Interviewer: The target is a bacterial hydrolase: MPCPVCGYHTFEVLGAWDTCSVCGWNSDPVQETMPDDPTGGNGISLNEARGNYEMLGAISEAKLSEVDPNGTKKYPRSEQFRT

The starting binder is a nanobody: EVQLVESGGGLVQTGGSLRLSCTASGSISSLNGMGWYRQVPGTQYELVAGITDYGSTYYEDSVKGRFTISRDNAKNTLYLQMNSLKPEDTGMYYCAGGDPRLSRSSWGQGTQVTVSS

Predicted structure:
Amino acid sequence: MPCPVCGYHTFEVLGAWDTCSVCGWNSDPVQETMPDDPTGGNGISLNEARGNYEMLGAISEAKLSEVDPNGTKKYPRSEQFRT
Amino acid sequence: EVQLVESGGGLVQTGGSLRLSCTASGSISSLNGMGWYRQVPGTQYELVAGITDYGSTYYEDSVKGRFTISRDNAKNTLYLQMNSLKPEDTGMYYCAGGDPRLSRSSWGQGTQVTVSS
């Protein structure tokens, strides 16, 4: 299942509160249905996390040291996140 | 790592009710959220309902108004009240919860729900 932030297929099931090893997003089904809502365990909204991933390669600076630096080589990525 | 055990499944007629319980081996208040998933063998898991550590809830459209997720932190237990059951609700129901310190959520072994017509 593609991560809603980075598009890499790091999840077996969406909305189960697993953490994406590529970008650090915790799959929160409430935030994923309300993409501008910062309320939840991620501390930022889905759309904010998407913007941060584009700039930083993770959902936040704090997550940069926690993500797998080779994660983009381990998982396929959905086409809609390419380019 | 928290261990989760589901109970309360069974055979019920269409229009009936069941209450599922998920008991944790440790505190559920430290989890980012918990949820109920269902699967018919040979299909993908379907998120049925979820509840966050802030108390916000998610329901799949097909169960809205019929199912209610709740939790009791003092008992370390997650519940799913299922009313107005339909044959399409038949499946194995799993409890899952996410610890923010771990990359993988914890899952129970499942409890079978069968709704006869």

How does it sit?

Designer: Every structure and binding outcome here is predicted, not measured. Numbering runs sequentially along each chain, without an antibody scheme.

The binder's framework residues Tyr37, Tyr45 and Trp107 gather around target Val13. Its CDR2 loop covers the target's Pro29, Val30 and Thr33, on a helix, and reaches Thr39 and Gly40. CDR1 meets target Trp17 and Asn26, while CDR3 hydrogen-bonds to target Ala16, Asp18 and Thr19.

Interviewer: With that as the baseline, what are threonine in place of the binder's Ser103 and asparagine in place of its Ser105 likely to do to binding?

Designer: Likely diminish it. In CDR3, Thr103 keeps the backbone hydrogen bond to target Thr19. Asn105 still bonds to target Ala16 and Asp18 and adds the Trp17 backbone, so the contacts don't explain the decline.

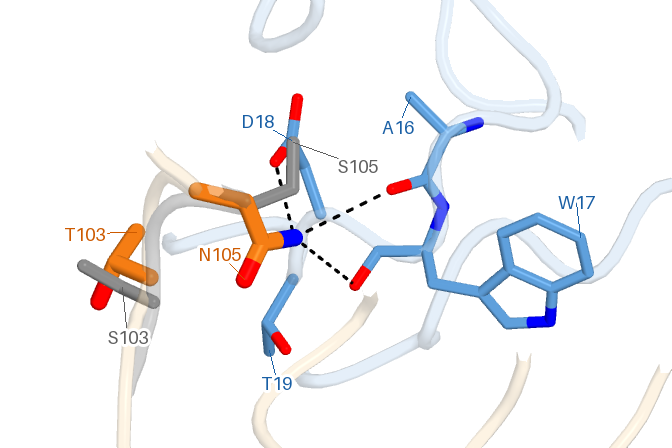
Thr103 and Asn105 in orange replace the gray serines, with target Ala16, Trp17, Asp18 and Thr19 in blue. Dashes in these pictures mark polar contacts in a single prediction; a bond that most other predictions lack is treated as absent in the text.

Interviewer: Does asparagine in place of Ser105 alone reduce affinity?

Designer: Yes, predicted affinity decreases. Serine bonds to target Asp18 and the Ala16 backbone, whereas this variant can't be placed reliably. The longer amide may fit that spot poorly.

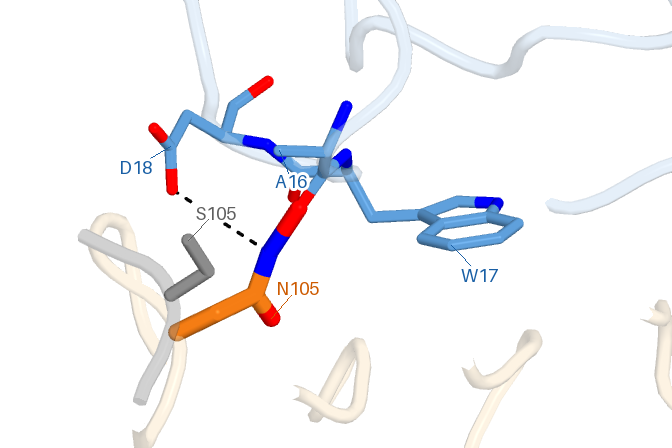
Asparagine in place of Ser105, with target Ala16, Trp17 and Asp18.

Interviewer: What happens with threonine in place of Met34 and asparagine in place of Gly50?

Designer: Modelled binding gets much weaker. Both original residues, in CDR1 and CDR2 respectively, only graze target Trp17, and no dependable pose remains. Crowding or disturbed loop support could be responsible.

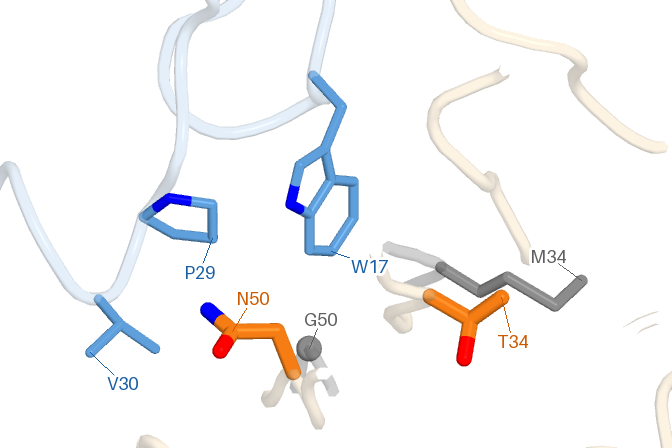
Mutations to Thr34 and Asn50, with target Trp17, Pro29 and Val30.

Interviewer: Give me a call on asparagine in place of Tyr54 with glutamate in place of Gly98: keep, cut, or indifferent?

Designer: Cut; predicted binding worsens sharply, leaving the pose uncertain. The pair removes a ring lying against target Thr39 and Gly40 and adds a charged side chain near target Trp17. Either might hurt.

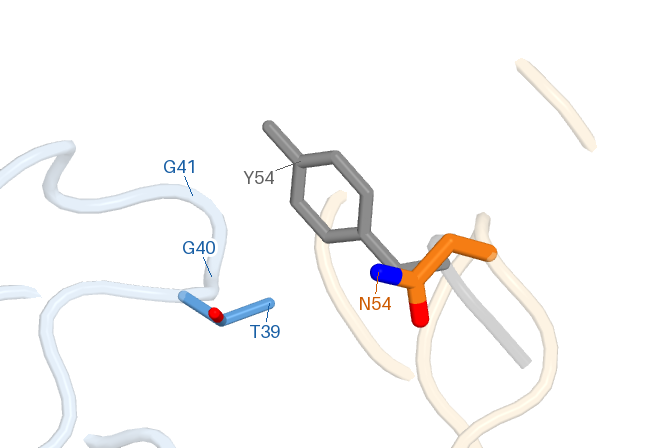
Asparagine in place of Tyr54, overlaid on the earlier pose, with target Thr39, Gly40 and Gly41.

Interviewer: What are leucine in place of Thr52 and asparagine in place of Ser103 likely to do?

Designer: Likely nothing to binding, though the pose changes. Leu52 extends threonine's contact with target Val30 to the target's Gln31, Met34 and Asp37, while Asn103 loses the backbone bond to target Thr19. Gain and loss may cancel; the baseline stays.

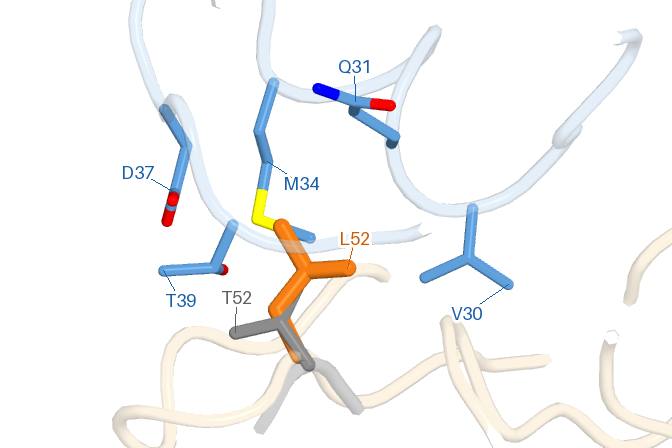
Leucine in place of Thr52, the old binder overlaid on the new pose, with target Val30, Gln31, Met34 and Asp37.

Interviewer: Do aspartate in place of Asn32 and serine in place of Gly98 reduce affinity?

Designer: Yes, computed affinity falls steeply, with no convincing pose. Asn32 rests against target Trp17 and hydrogen-bonds to target Asn26. Aspartate brings charge and lacks the amide's donor, while serine adds bulk near that tryptophan. This round can't separate the effects.

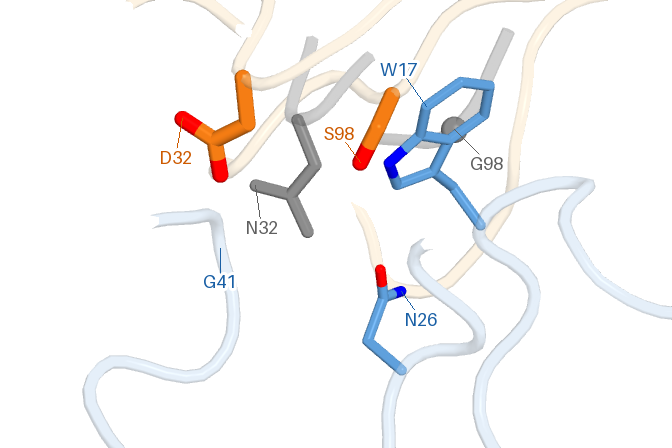
Mutations to Asp32 and Ser98, with target Trp17, Asn26 and Gly41.

Interviewer: What happens if we go with methionine in place of Ile51?

Designer: Nothing really; predicted binding is roughly unchanged, so isoleucine stays. Either side chain makes only glancing contact with target Trp17.

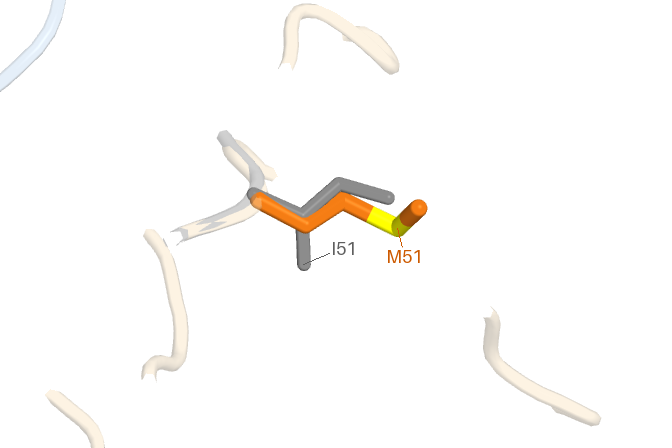
Methionine in place of Ile51, with no target residue close enough to draw.

Interviewer: Your call on lysine in place of Gly33?

Designer: Cut; expected binding is far worse. This CDR1 glycine just brushes target Trp17, and the variant has no trustworthy placement. A long, charged side chain probably lacks room there.

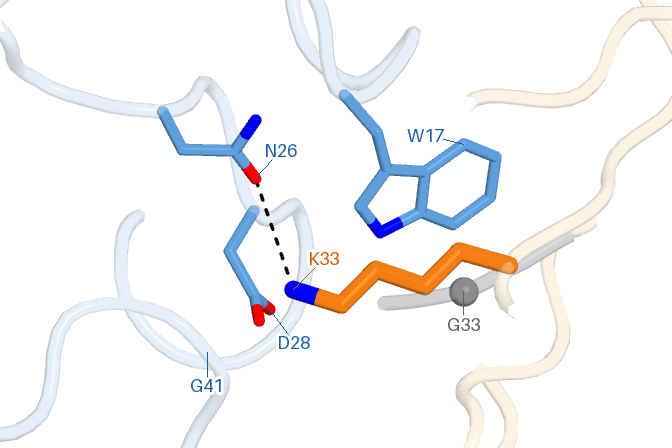
Lysine in place of Gly33, with target Trp17, Asn26, Asp28 and Gly41.

Interviewer: What's glycine in place of Ser105 likely to do to binding?

Designer: Likely diminish it. Glycine has no hydroxyl to offer target Ala16 and Asp18, and the pose becomes doubtful. Since asparagine also falls short, serine's size and hydrogen bonding both seem to matter.

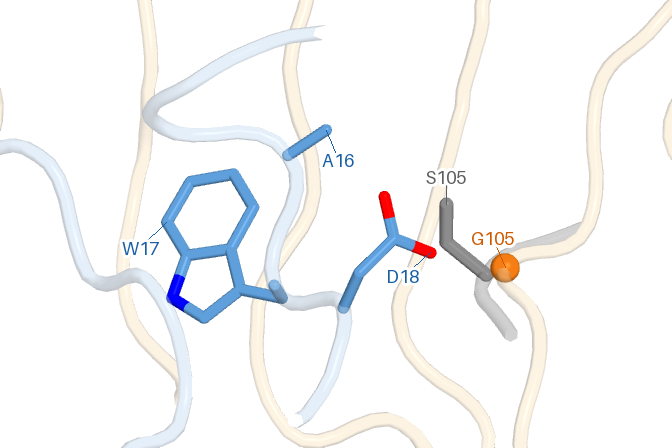
Glycine in place of Ser105, overlaid on the earlier pose, with target Ala16, Trp17 and Asp18.

Interviewer: Does valine in place of Ile51 reduce affinity?

Designer: No, modelled affinity seems steady, and the baseline stands. Valine, like isoleucine, hardly meets target Trp17. The position apparently tolerates different hydrophobic shapes.

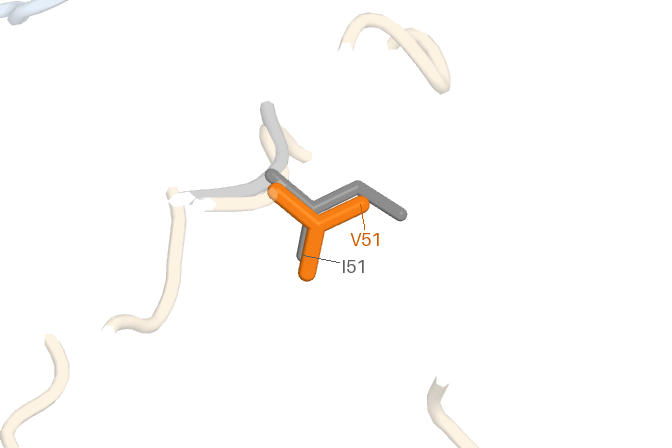
Valine in place of Ile51, with no target residue near enough to show.

Interviewer: What happens with isoleucine in place of Gly33 and aspartate in place of Thr52?

Designer: Predicted binding gets far weaker, and no clear pose emerges. Bulk at position 33 may again crowd target Trp17, but trading threonine's contact with the nonpolar target Val30 for a charge could also be costly.

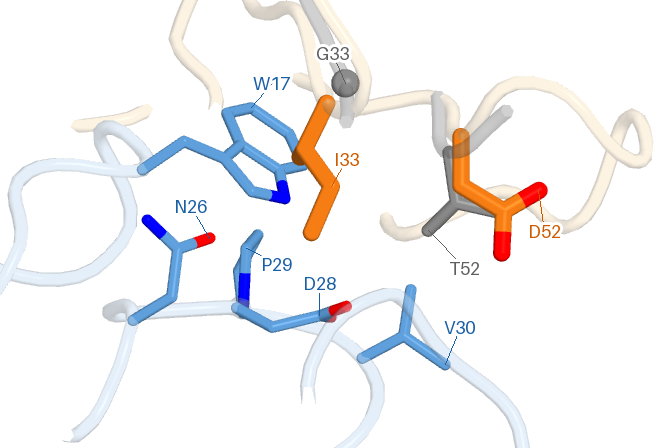
Mutations to Ile33 and Asp52, overlaid on the earlier pose, with target Trp17, Asn26 and Asp28 through Val30.

Interviewer: Phenylalanine in place of Tyr54: keep, cut, or indifferent?

Designer: Indifferent; computed binding is flat, so tyrosine stays. The ring still lies against target Gly40, though contact with target Thr39 goes. The hydroxyl seems dispensable in this baseline.

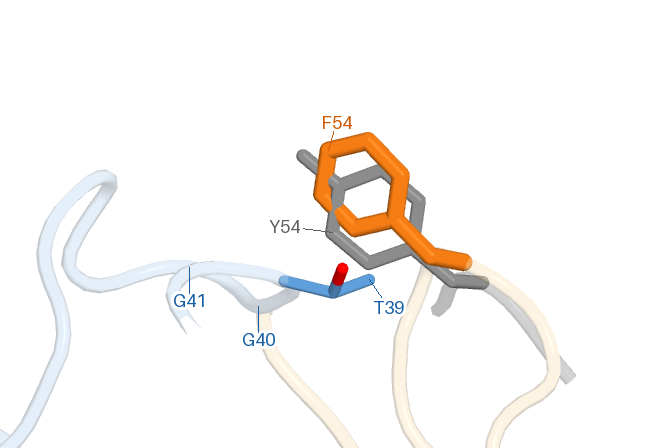
Phenylalanine in place of Tyr54, with target Thr39, Gly40 and Gly41.

Interviewer: What's aspartate in place of Gly50 likely to do to binding?

Designer: Likely diminish it greatly. Glycine skims target Trp17, and with aspartate the binder's placement is unresolved. Together with the earlier pair containing Asn50, that suggests little room for a side chain.

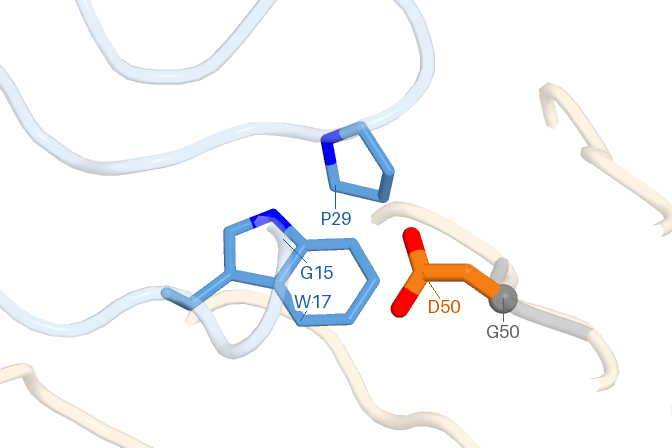
Aspartate in place of Gly50, overlaid on the earlier pose, with target Gly15, Trp17 and Pro29.

Interviewer: Do serine in place of Pro100 and threonine in place of Ser103 reduce affinity?

Designer: No, predicted affinity increases, and both enter the baseline. Pro100 has no consistent contact, whereas Ser100 touches target Asn26 and bonds through its backbone to target Thr19 and Lys63. Thr103 keeps its backbone bond to Thr19 and binder Leu102 gains one, though binder Asn32 leaves target Trp17.

Replacing proline frees a backbone NH and may let CDR3 settle along the target strand, but neither mutation is tested alone.

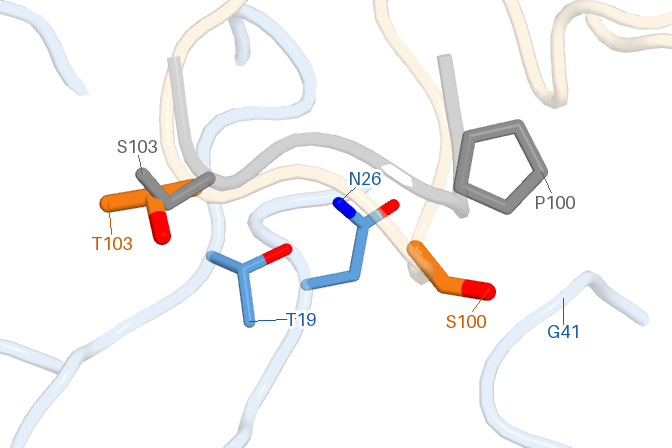
Mutations to Ser100 and Thr103, with target Thr19, Asn26 and Gly41.

Interviewer: What happens to that baseline with serine in place of Gly98?

Designer: Modelled binding gets much weaker, with no reliable pose. Glycine lightly touches target Ala16 and Trp17. Every replacement tried here accompanies a large loss, suggesting tight space or a backbone shape that needs glycine.

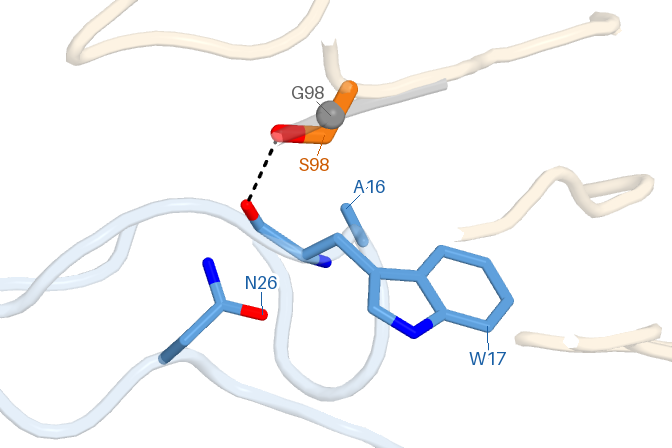
Serine in place of Gly98, with target Ala16, Trp17 and Asn26.

Interviewer: Your call on phenylalanine in place of Tyr54 with proline in place of Ser105?

Designer: Cut; predicted binding worsens greatly. In this baseline Tyr54 hydrogen-bonds to target Asp28 and the Thr39 backbone; phenylalanine keeps only the packing. Pro105 touches target Asp18 but loses serine's bonds to it and to Ala16. Binder Leu102 and Thr103 also release target Thr19, although binder Asn32 gains contacts with target Asn26 and Gly41.

Proline, lacking both hydroxyl and backbone NH, plausibly disrupts the strand pairing, but phenylalanine may share the blame.

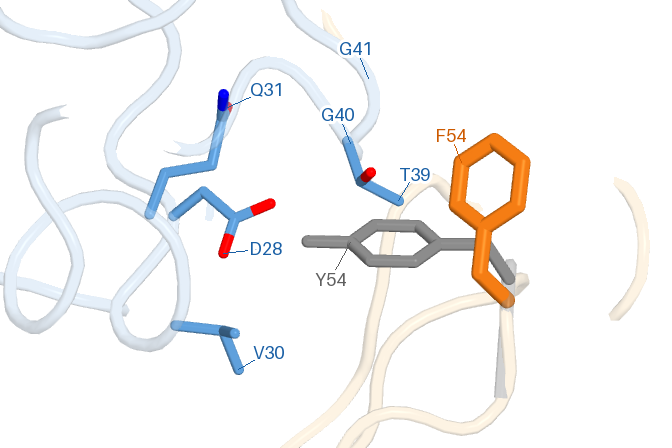
Phenylalanine in place of Tyr54, with target residues including Asp28, Thr39 and Gly40.

Interviewer: What's leucine in place of Tyr58 likely to do to binding?

Designer: Likely enhance it, so it joins the baseline. Leucine covers target Pro29 and Thr33 as tyrosine does, while binder Ser100 loses its bond to target Thr19. A smaller nonpolar side chain may suit this helix surface, but the contacts don't explain the gain.

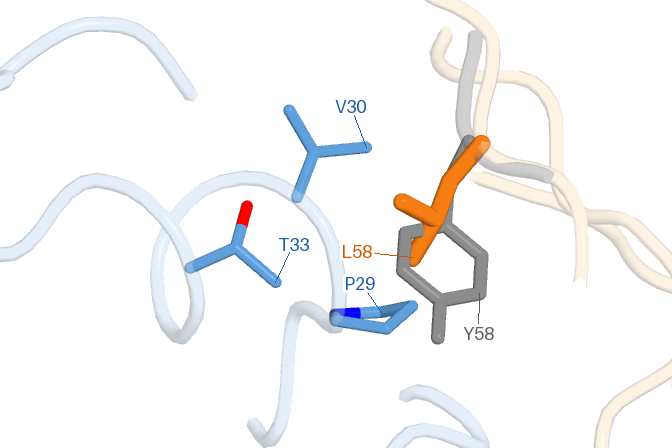
Leucine in place of Tyr58, with target Pro29, Val30 and Thr33.

Interviewer: Which design comes out best overall?

Designer: The one carrying Leu58, Ser100 and Thr103: EVQLVESGGGLVQTGGSLRLSCTASGSISSLNGMGWYRQVPGTQYELVAGITDYGSTLYEDSVKGRFTISRDNAKNTLYLQMNSLKPEDTGMYYCAGGDSRLTRSSWGQGTQVTVSS

Its predicted binding is far better than the starting design's, with moderate confidence in the interface.

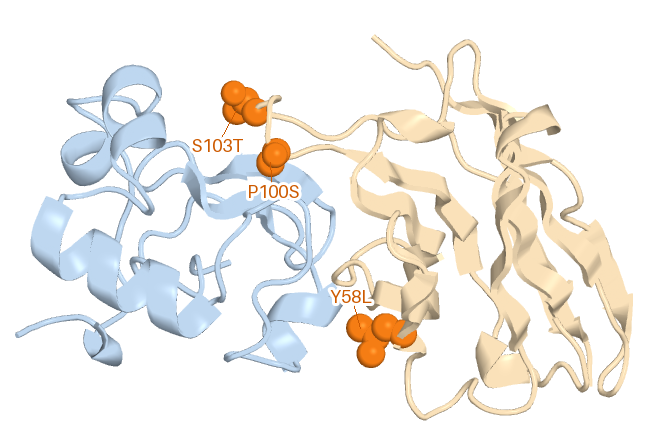
The final complex, target pale blue and binder pale orange, with the mutated side chains as orange spheres.

Interviewer: So what does this target want from a binder?

Designer: The predictions favor aromatic residues at binder positions 37, 45 and 107 around target Val13. Against the target helix they favor nonpolar Leu47 and Leu58 with uncharged Thr52 and Ser56, and at 54 a ring over target Gly40.

In CDR3, they favor Ser100 together with Thr103, backbone bonds from 102 and 103 to target Thr19, and serine's small hydroxyl at 105 for target Ala16 and Asp18.

They disfavor asparagine, glycine or proline at 105, proline being seen only in a pair. Above all, they favor leaving binder Gly33, Gly50 and Gly98 alone: these scarcely touch target Trp17, yet every variant replacing one is predicted to bind far worse.